# Reshaping a minibinder for phosphoribosylglycinamide formyltransferase 1

A phenylalanine on a strand, beside a proline and near a serine-bearing loop, marks this site on phosphoribosylglycinamide formyltransferase 1 from Alphaproteobacteria. What should an 81-residue minibinder offer such a surface? Nothing here is measured in a lab: both the structures and the verdicts on each change are computed.

Target sequence: MRKIGFLLSAGGSACFQGLNLAQLKKEEVAIIVDREGGAADGARNLGIDLHYANGMTRSELSQSVLDIARENEIDCLVMLFSRLVGKPLLGNMPVLNIHPSLLPSFPGLDGVAPAAEAQMPFQGATLHLADDGMDTGPVLAQAVSAIHGTSDIGARQSVAFALKSALVALAIDWWRERVDFSAPLNDLRRGLPVPLAYNSFVSHGFFDRGLEGRSADLLEKKFLALSR

Starting binder: GDDEVEAYLRQMFVVIRLLVRAIRRLDDPERRERLFRRVFAHYLDQFDRHFRRHGYVHHYRRALRRFLRFFSEARKEVFRR

Computed backbone of the complex, before any changes:
Amino acid sequence: MRKIGFLLSAGGSACFQGLNLAQLKKEEVAIIVDREGGAADGARNLGIDLHYANGMTRSELSQSVLDIARENEIDCLVMLFSRLVGKPLLGNMPVLNIHPSLLPSFPGLDGVAPAAEAQMPFQGATLHLADDGMDTGPVLAQAVSAIHGTSDIGARQSVAFALKSALVALAIDWWRERVDFSAPLNDLRRGLPVPLAYNSFVSHGFFDRGLEGRSADLLEKKFLALSR
Amino acid sequence: GDDEVEAYLRQMFVVIRLLVRAIRRLDDPERRERLFRRVFAHYLDQFDRHFRRHGYVHHYRRALRRFLRFFSEARKEVFRR
Repeated sequence: MRKIGFLLSAGGSACFQGLNLAQLKKEEVAIIVDREGGAADGARNLGIDLHYANGMTRSELSQSVLDIARENEIDCLVMLFSRLVGKPLLGNMPVLNIHPSLLPSFPGLDGVAPAAEAQMPFQGATLHLADDGMDTGPVLAQAVSAIHGTSDIGARQSVAFALKSALVALAIDWWRERVDFSAPLNDLRRGLPVPLAYNSFVSHGFFDRGLEGRSADLLEKKFLALSR
Repeated sequence: GDDEVEAYLRQMFVVIRLLVRAIRRLDDPERRERLFRRVFAHYLDQFDRHFRRHGYVHHYRRALRRFLRFFSEARKEVFRR
């Protein structure tokens, strides 16, 4: 049975929220971590296949992840991960990344704190193909929400969590629809089954009230419909 | 080179179109104007830093004209209705 894999280094809550939004069967999911923590605990609690990647270097880690993917029928990887990957993983299977900013703005290890420091009136997240650089691969989708009123870093982090969760669900929907993430970029983008992939589709009370309503409901319905 | 500048502009324009759609969904036209101005200021600053950092001196004026034209069209879209 084919699986989608999630490479996680934090608590993994956006991944698990996204799995819930997409209503993905646990038999279709594998979690890969490089350490104990909330992501590993969450996988065990939900009965999701859990694997541990090893490696002190970028290359060693990447080989470990690739071996796990091959041994477990994982044909697409989504990262919410704080370490870089590279060859041999890149080039031998599709790898997507989710970064909590509107790339190319605020690349790097943390996209939320720099956006807060810049007092950006929006919080965003980006789903992109991973490449050899940090946050430099081709963008496939972005989600955005306005920051309203007096927002602090905690409130912005809550919005970023919701946006990342929505992008996890979108990646799952694309995987379920058999999107070929290894296709040439122009063909890949033309073939994406959700034509609103660049629109804001974050639901559930994290939007500015002015962005909520019918459009948010339609986007949520679309994700639920695609997940069936 | 020319390919790197083109790729950067295309990716930036995709992001700005997303923000314009988000801004356009707001009911309050004063809030739309304020947010649009913040977006413009941010992306102009990012544009200048990117070109300075990468030494794209020969491309700057043409790229800036494309940037300003794009934002002019984006502003029309924000306030179309």

Each mutant is built on the best design so far, called the reference, and compared with it. All substitutions are in the binder, and every residue numbered above 100 belongs to the target.

## V15A

V15, in the binder's first helix, rests against the target's L102. What happens if it shrinks to alanine?

The mutant outperforms the starting design in silico by a wide margin and becomes the reference. A15 still meets L102, but the binder shifts, bringing M12 onto P104 and L18 onto A143. The branched valine may have been holding the helix away from the surface.

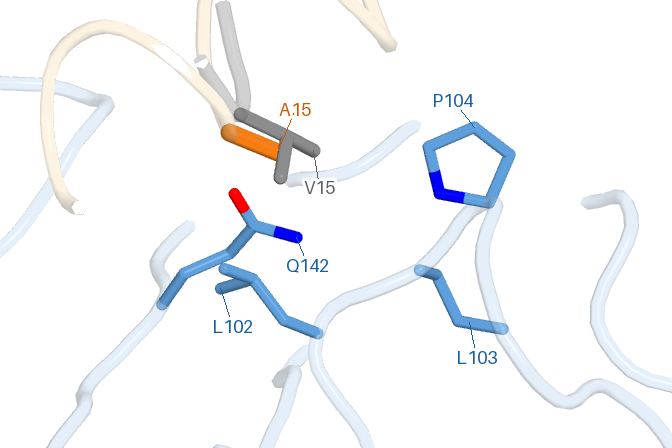
V15A near the target's L102, L103 and P104, with the old side chain gray, the new one orange and target residues blue. Dashes in these pictures mark polar contacts in a single prediction; the text goes by what most predictions agree on, which may be fewer bonds.

## L19R

One turn along, L19 lies against the target's L102 and F122. How does arginine fare there?

By the model, this mutant is far less likely to bind, so leucine stays. No reliable placement of the binder emerges, which leaves no contacts to read. Burying a charge between two hydrophobic side chains is a plausible cost.

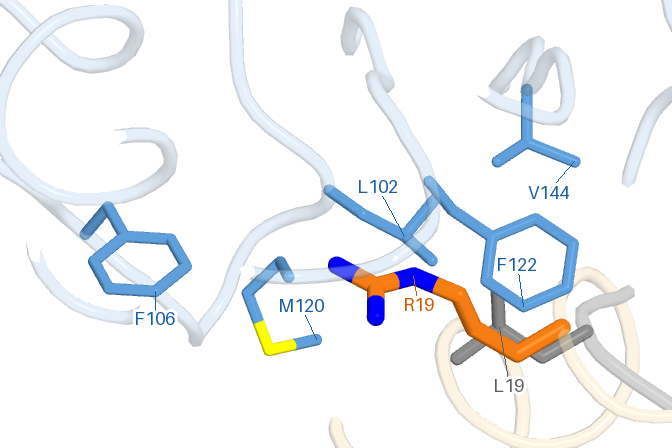
L19R laid onto the earlier design's pose, near the target's L102, M120 and F122.

## R25S and L26I

R25 ends the first helix and leans on the target's V202 and F206, while L26, in the following loop, has no stable partner. What comes of serine at 25 with isoleucine at 26?

The pair is computed to be favorable, and both carry forward. The binder repositions, with S25 just grazing H204 and I26 still lacking a lasting contact. These contacts do not explain the gain, and neither substitution can be credited alone.

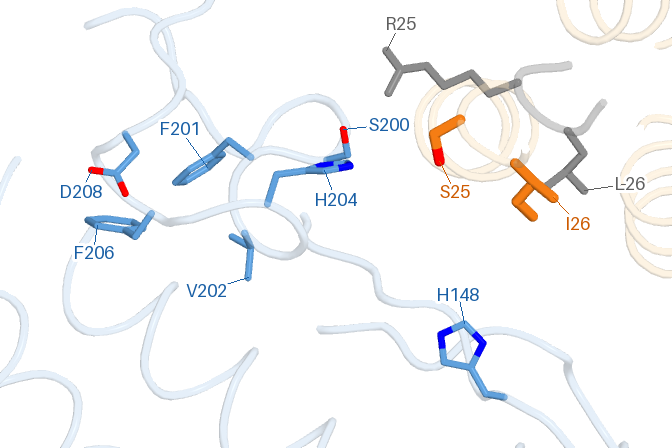
R25S and L26I with the target's H148, V202, H204 and F206.

## Q46S

In the second helix, Q46 lies against the target's S105 and hydrogen-bonds to it. What if a shorter polar residue, serine, takes its place?

The result is expected to be a much weaker binder, and the reference stands. S46 has no dependable contact, and the binder moves, bringing Q11 onto P104. Serine can form hydrogen bonds but is probably too small to engage the target's loop from here.

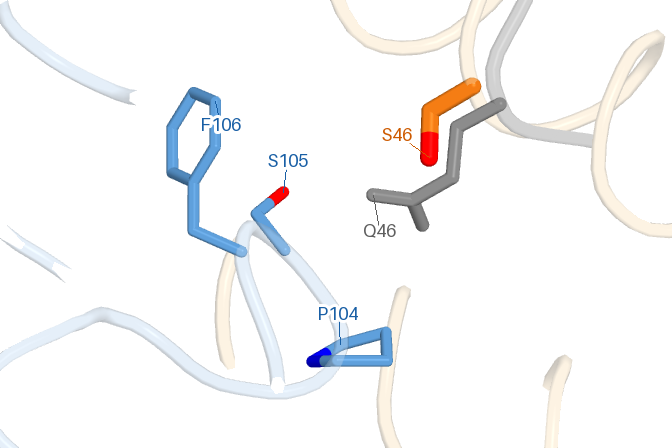
Q46S beside the target's P104, S105 and F106.

## R31E

R31, early in the second helix, only brushes the target's H148. What does reversing its charge do?

The mutant outperforms the reference in silico and replaces it. E31 makes no persistent contact, though the binder resettles and Q11 gains P104. The benefit may be indirect, perhaps because an acidic residue suits the partial positive charge at the start of a helix.

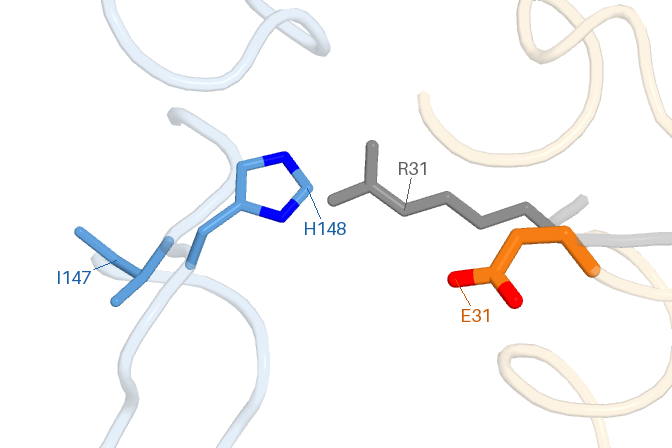
R31E with the target's I147 and H148.

## I23L

I23, in the first helix, touches the ring of the target's F122. How does its isomer leucine compare?

The substitution is computed to be unfavorable and is set aside. L23 loses steady contact with the target, and L18 comes away from A143 and V144. Moving the side chain's branch point seems to loosen the fit along this helix, at least with the present neighbors.

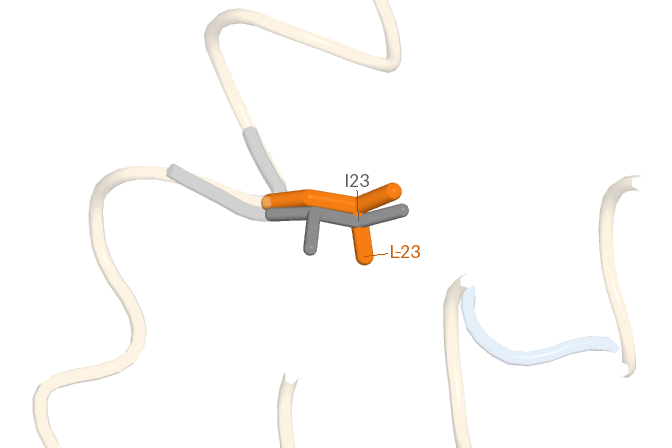
I23L with the old binder laid onto the new pose and no target residue close enough to draw.

## M12G, R17F and R38T

In the first helix, M12 sits on the target's P104 and R17 has no regular partner. In the second, R38 lies against P121 and hydrogen-bonds to the backbone of A118. What follows when they become glycine, phenylalanine and threonine?

This mutant underperforms heavily in silico, and none of the three is kept. In a shifted pose, G12 scarcely reaches P104, F17 finds no partner, and T38 retains P121 without the hydrogen bond. Lost packing, the lost bond or glycine's tendency to destabilize helices could each contribute.

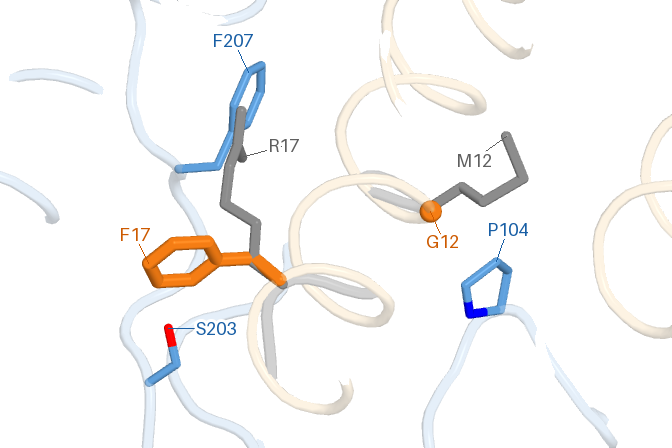
R17F and M12G with the target's P104, S203 and F207, the old binder laid onto the new pose.

## L18M

From the first helix, L18 covers the target's Q142, A143, V144 and N199. What does the more flexible methionine make of this position?

Binding is far less likely, by the model, and L18 remains. M18 keeps Q142 and A143 and reaches L102, but gives up V144 and N199, while the binder's A22 loses F122. Leucine's forked end probably fills this patch better than an unbranched chain.

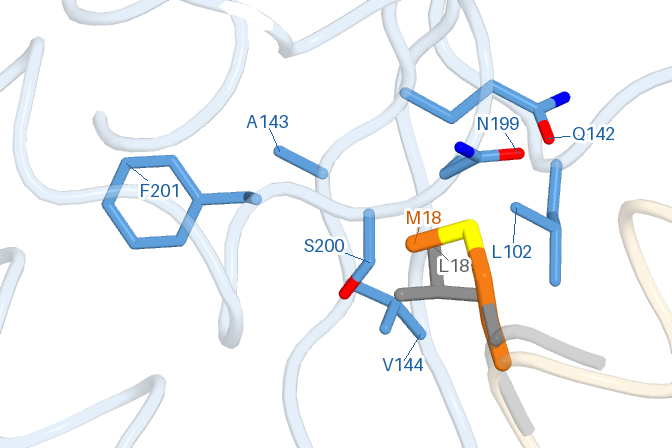
L18M among the target's L102, Q142, A143, V144 and N199.

## Q11Y

Q11, in the first helix, meets the target's P104 and V139. What happens with a tyrosine ring here?

A weaker binder is expected, so glutamine is retained. Y11 keeps both partners, adds L103 and hydrogen-bonds to the backbone of D135, yet the binder's Y8 loses P104. The ring may gain its contacts at its neighbor's expense.

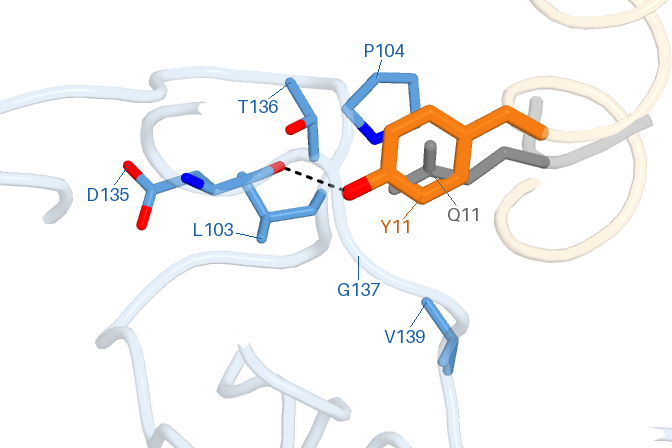
Q11Y with the target's L103, P104, D135 and V139.

## V39F

V39, in the second helix, sits against the target's F122. What if one phenylalanine faces another?

The change is computed to be strongly unfavorable and is dropped. F39 still touches F122, but the binder shifts, and Q46 now meets P104 and bonds to its backbone. The larger side chain probably pushes the helix out of its preferred position.

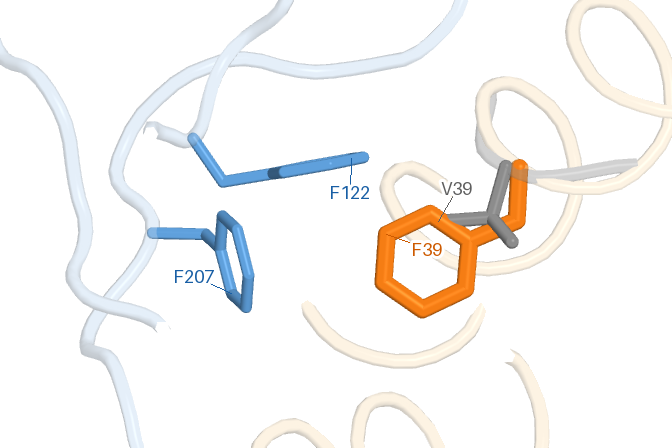
V39F with the target's F122 and F207, the old binder laid onto the new pose.

## Y43F

A turn farther on, Y43 hydrogen-bonds to the target's S105. What is the effect of removing just its hydroxyl?

The mutant greatly underperforms the reference in silico, so tyrosine stays. F43 makes only glancing contact with S105 and F122. Because the ring is preserved, the missing hydrogen bond is the likeliest cause.

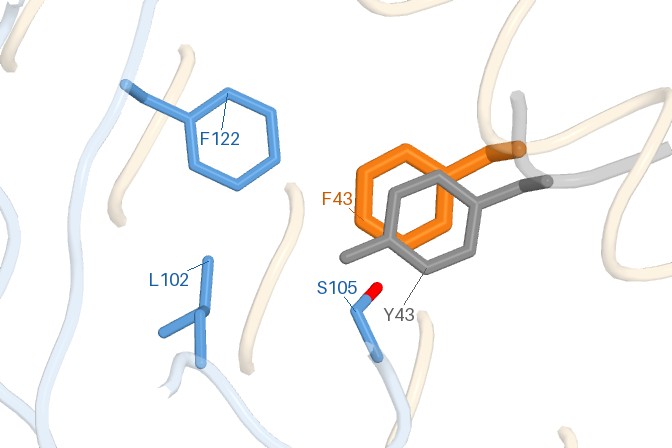
Y43F near the target's L102, S105 and F122.

## R17K

R17 has no lasting contact with the target from its place in the first helix. How does lysine do?

The two designs perform about equally in silico, and the reference keeps arginine. K17 is just as unengaged and carries the same charge, so the target presumably sees little difference.

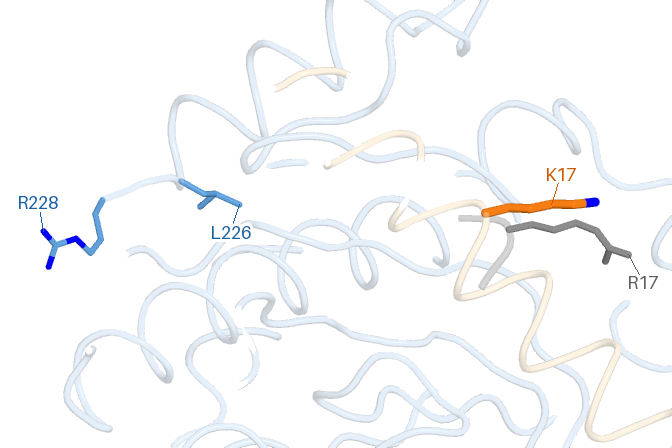
R17K with the target's L226 and R228.

## L19Y

L19 still rests on the target's L102 and F122. What about tyrosine, which is larger but uncharged?

This mutant is expected to be a far weaker binder and is not adopted. Y19 keeps both partners and adds M120 and V144, but touching more need not mean fitting better. Taken with arginine's result, this suggests a space suited to a nonpolar side chain of moderate size.

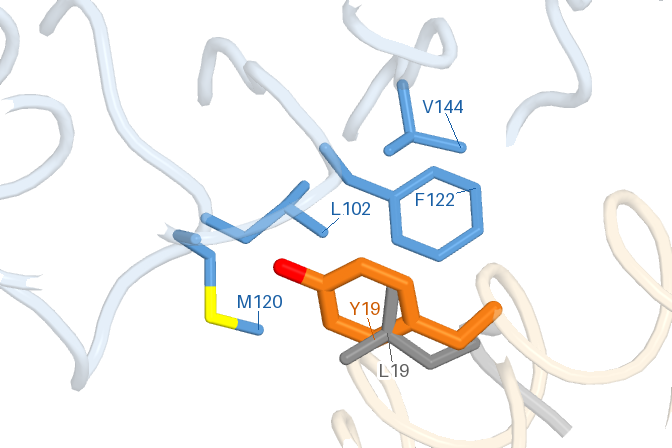
L19Y among the target's L102, M120, F122 and V144.

## V14N

V14, in the first helix, skims the target's Q142. What does the polar asparagine bring?

By the model, the mutant is more likely to bind, and it becomes the reference. N14 touches Q142 just as lightly, while L19 gains V144. A small adjustment in nearby packing may be responsible, since the new residue's own contact explains little.

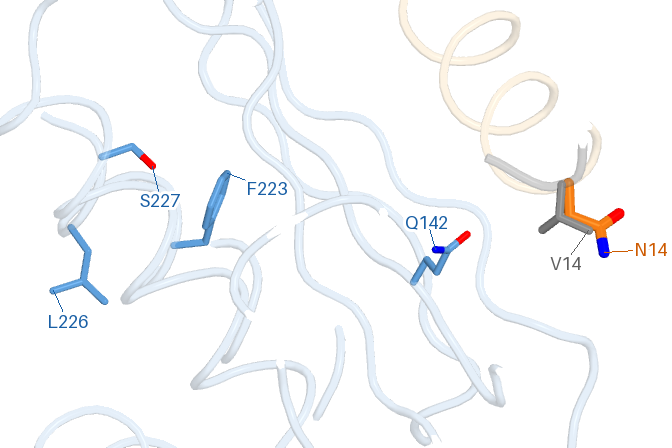
V14N with the target's Q142, F223, L226 and S227.

## I23L, L35A and R38K

I23 touches the target's F122. On the second helix, L35 and R38 both meet P121, with R38 now bonded to the backbone of Q119. What happens when leucine, alanine and lysine replace them together?

The combination outperforms the reference in silico, and all three carry forward. L23 again lacks a steady partner, and A35 keeps P121. K38 lies along Q119, M120 and P121 and hydrogen-bonds to the backbone of A118. As the binder shifts, A22 gains S145 and A146 and I26 gains A146, while Q11 leaves L103 and Q46 no longer presses against S105.

I23L was unfavorable alone in an earlier reference, so its cost may be outweighed or altered here. Smaller side chains around P121 might allow the new seating, but no single substitution can claim the gain.

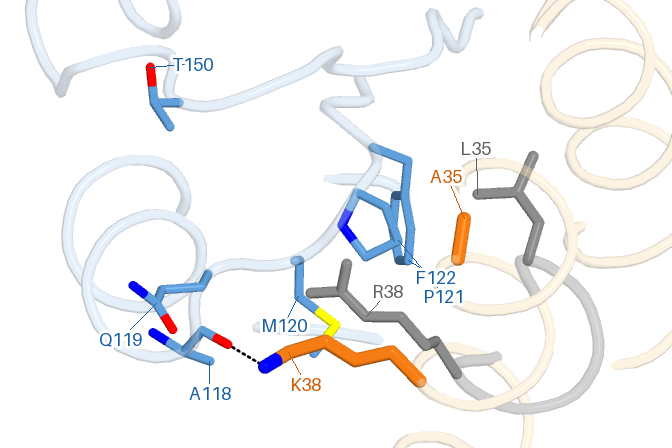
R38K and L35A with the target's A118, Q119, M120 and P121.

## N14P

In this reference, N14 has no consistent target contact. How does proline fare in its place?

It is computed to be unfavorable, and asparagine stays. P14 finds no partner either, while Y8 loses P104, Q11 loses V139 and Q46 loses its bond to the backbone of S105. Proline lacks the backbone hydrogen that a helix relies on, so it may distort the first helix and disturb contacts elsewhere.

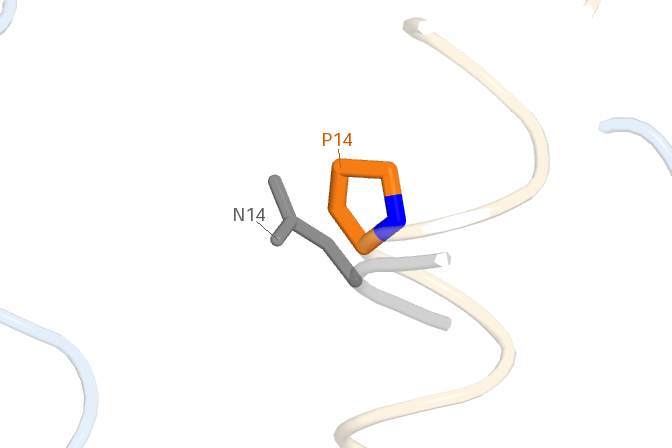
N14P, with no target residue near enough to be shown.

## A7N

A7 sits early in the first helix without a stable target partner. What does asparagine do here?

The mutant is about as likely to bind as the reference, by the model, and is not kept. N7 also stays unengaged. Q46 loses its bond to the backbone of S105, apparently at little cost.

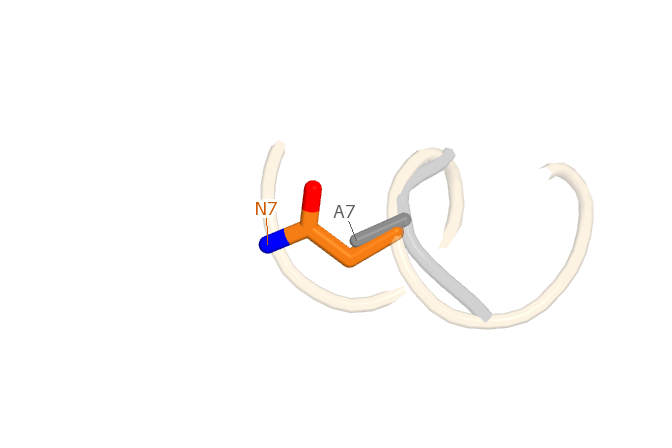
A7N, with no target residue within drawing distance.

## Q46V

Q46 now rests on the target's P104 and hydrogen-bonds to both the side chain and backbone of S105. What if it becomes valine?

The substitution is computed to be roughly neutral, and glutamine remains. V46 lies against P104 and S105. H42 trades its hydrogen bond to S105 for packing, K38 does the reverse at Q119, Y43 gains a bond to the backbone of L102, and Q11 loses P104.

Valine stays in touch with the loop where serine did not, so contact may matter more at this position than hydrogen bonding. The two were tried in different references, however.

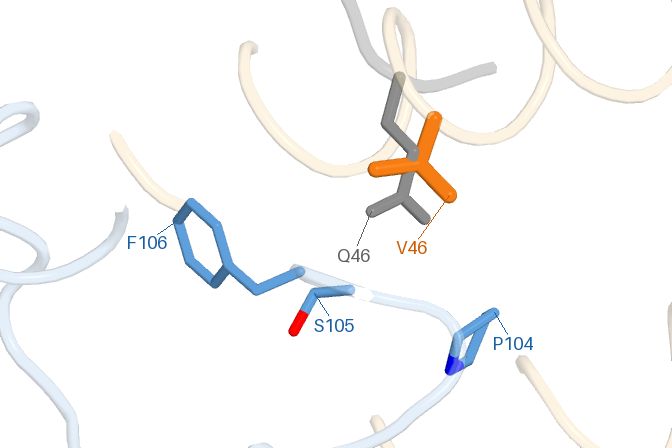
Q46V beside the target's P104, S105 and F106.

## The resulting design

The best design overall carries V14N, V15A, I23L, R25S, L26I, R31E, L35A and R38K. It far outperforms the starting binder in silico, and its interface is predicted with confidence.

Final binder: GDDEVEAYLRQMFNAIRLLVRALRSIDDPEERERAFRKVFAHYLDQFDRHFRRHGYVHHYRRALRRFLRFFSEARKEVFRR

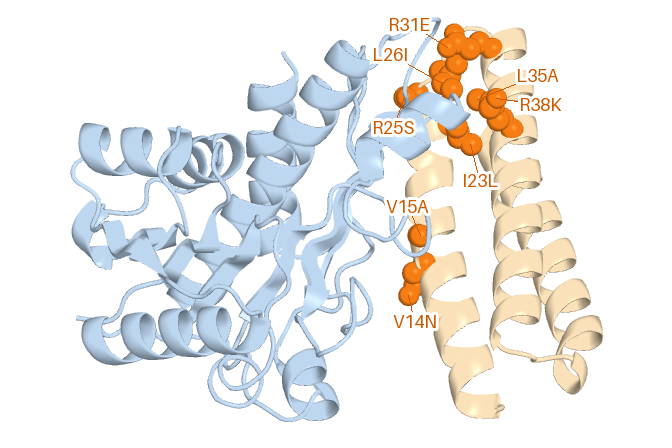
The whole final complex, with the target pale blue, the binder pale orange and side chains that differ from the start as orange spheres.

## What does this target want from a binder?

The predictions favor a closely sized hydrophobic center against the target's L102, F122 and Q142 to V144. On the binder, that means a small alanine at 15, leucines at 18 and 19, and a compact valine at 39.

Around that center, they favor side chains that reach the target's loops. The hydroxyl of Y43, bonded to S105, has the clearest support. H42 bonds to the same serine, though it is never substituted, and position 46 accepts glutamine or valine. Y8 and Q11 cover P104, and R21 bonds to N199. Near P121, A35 and a backbone-bonding K38 are favored as a group with L23, in a pose that brings A22 and I26 onto A146. Positions with little direct contact count too, with glutamate preferred at 31 and asparagine at 14.

The predictions argue against arginine or tyrosine at 19, methionine at 18, tyrosine at 11, phenylalanine at 39 or 43, serine at 46 and proline at 14. On this surface, they favor a side chain that fits its space and preserves its neighbors' contacts over one that simply touches more of the target.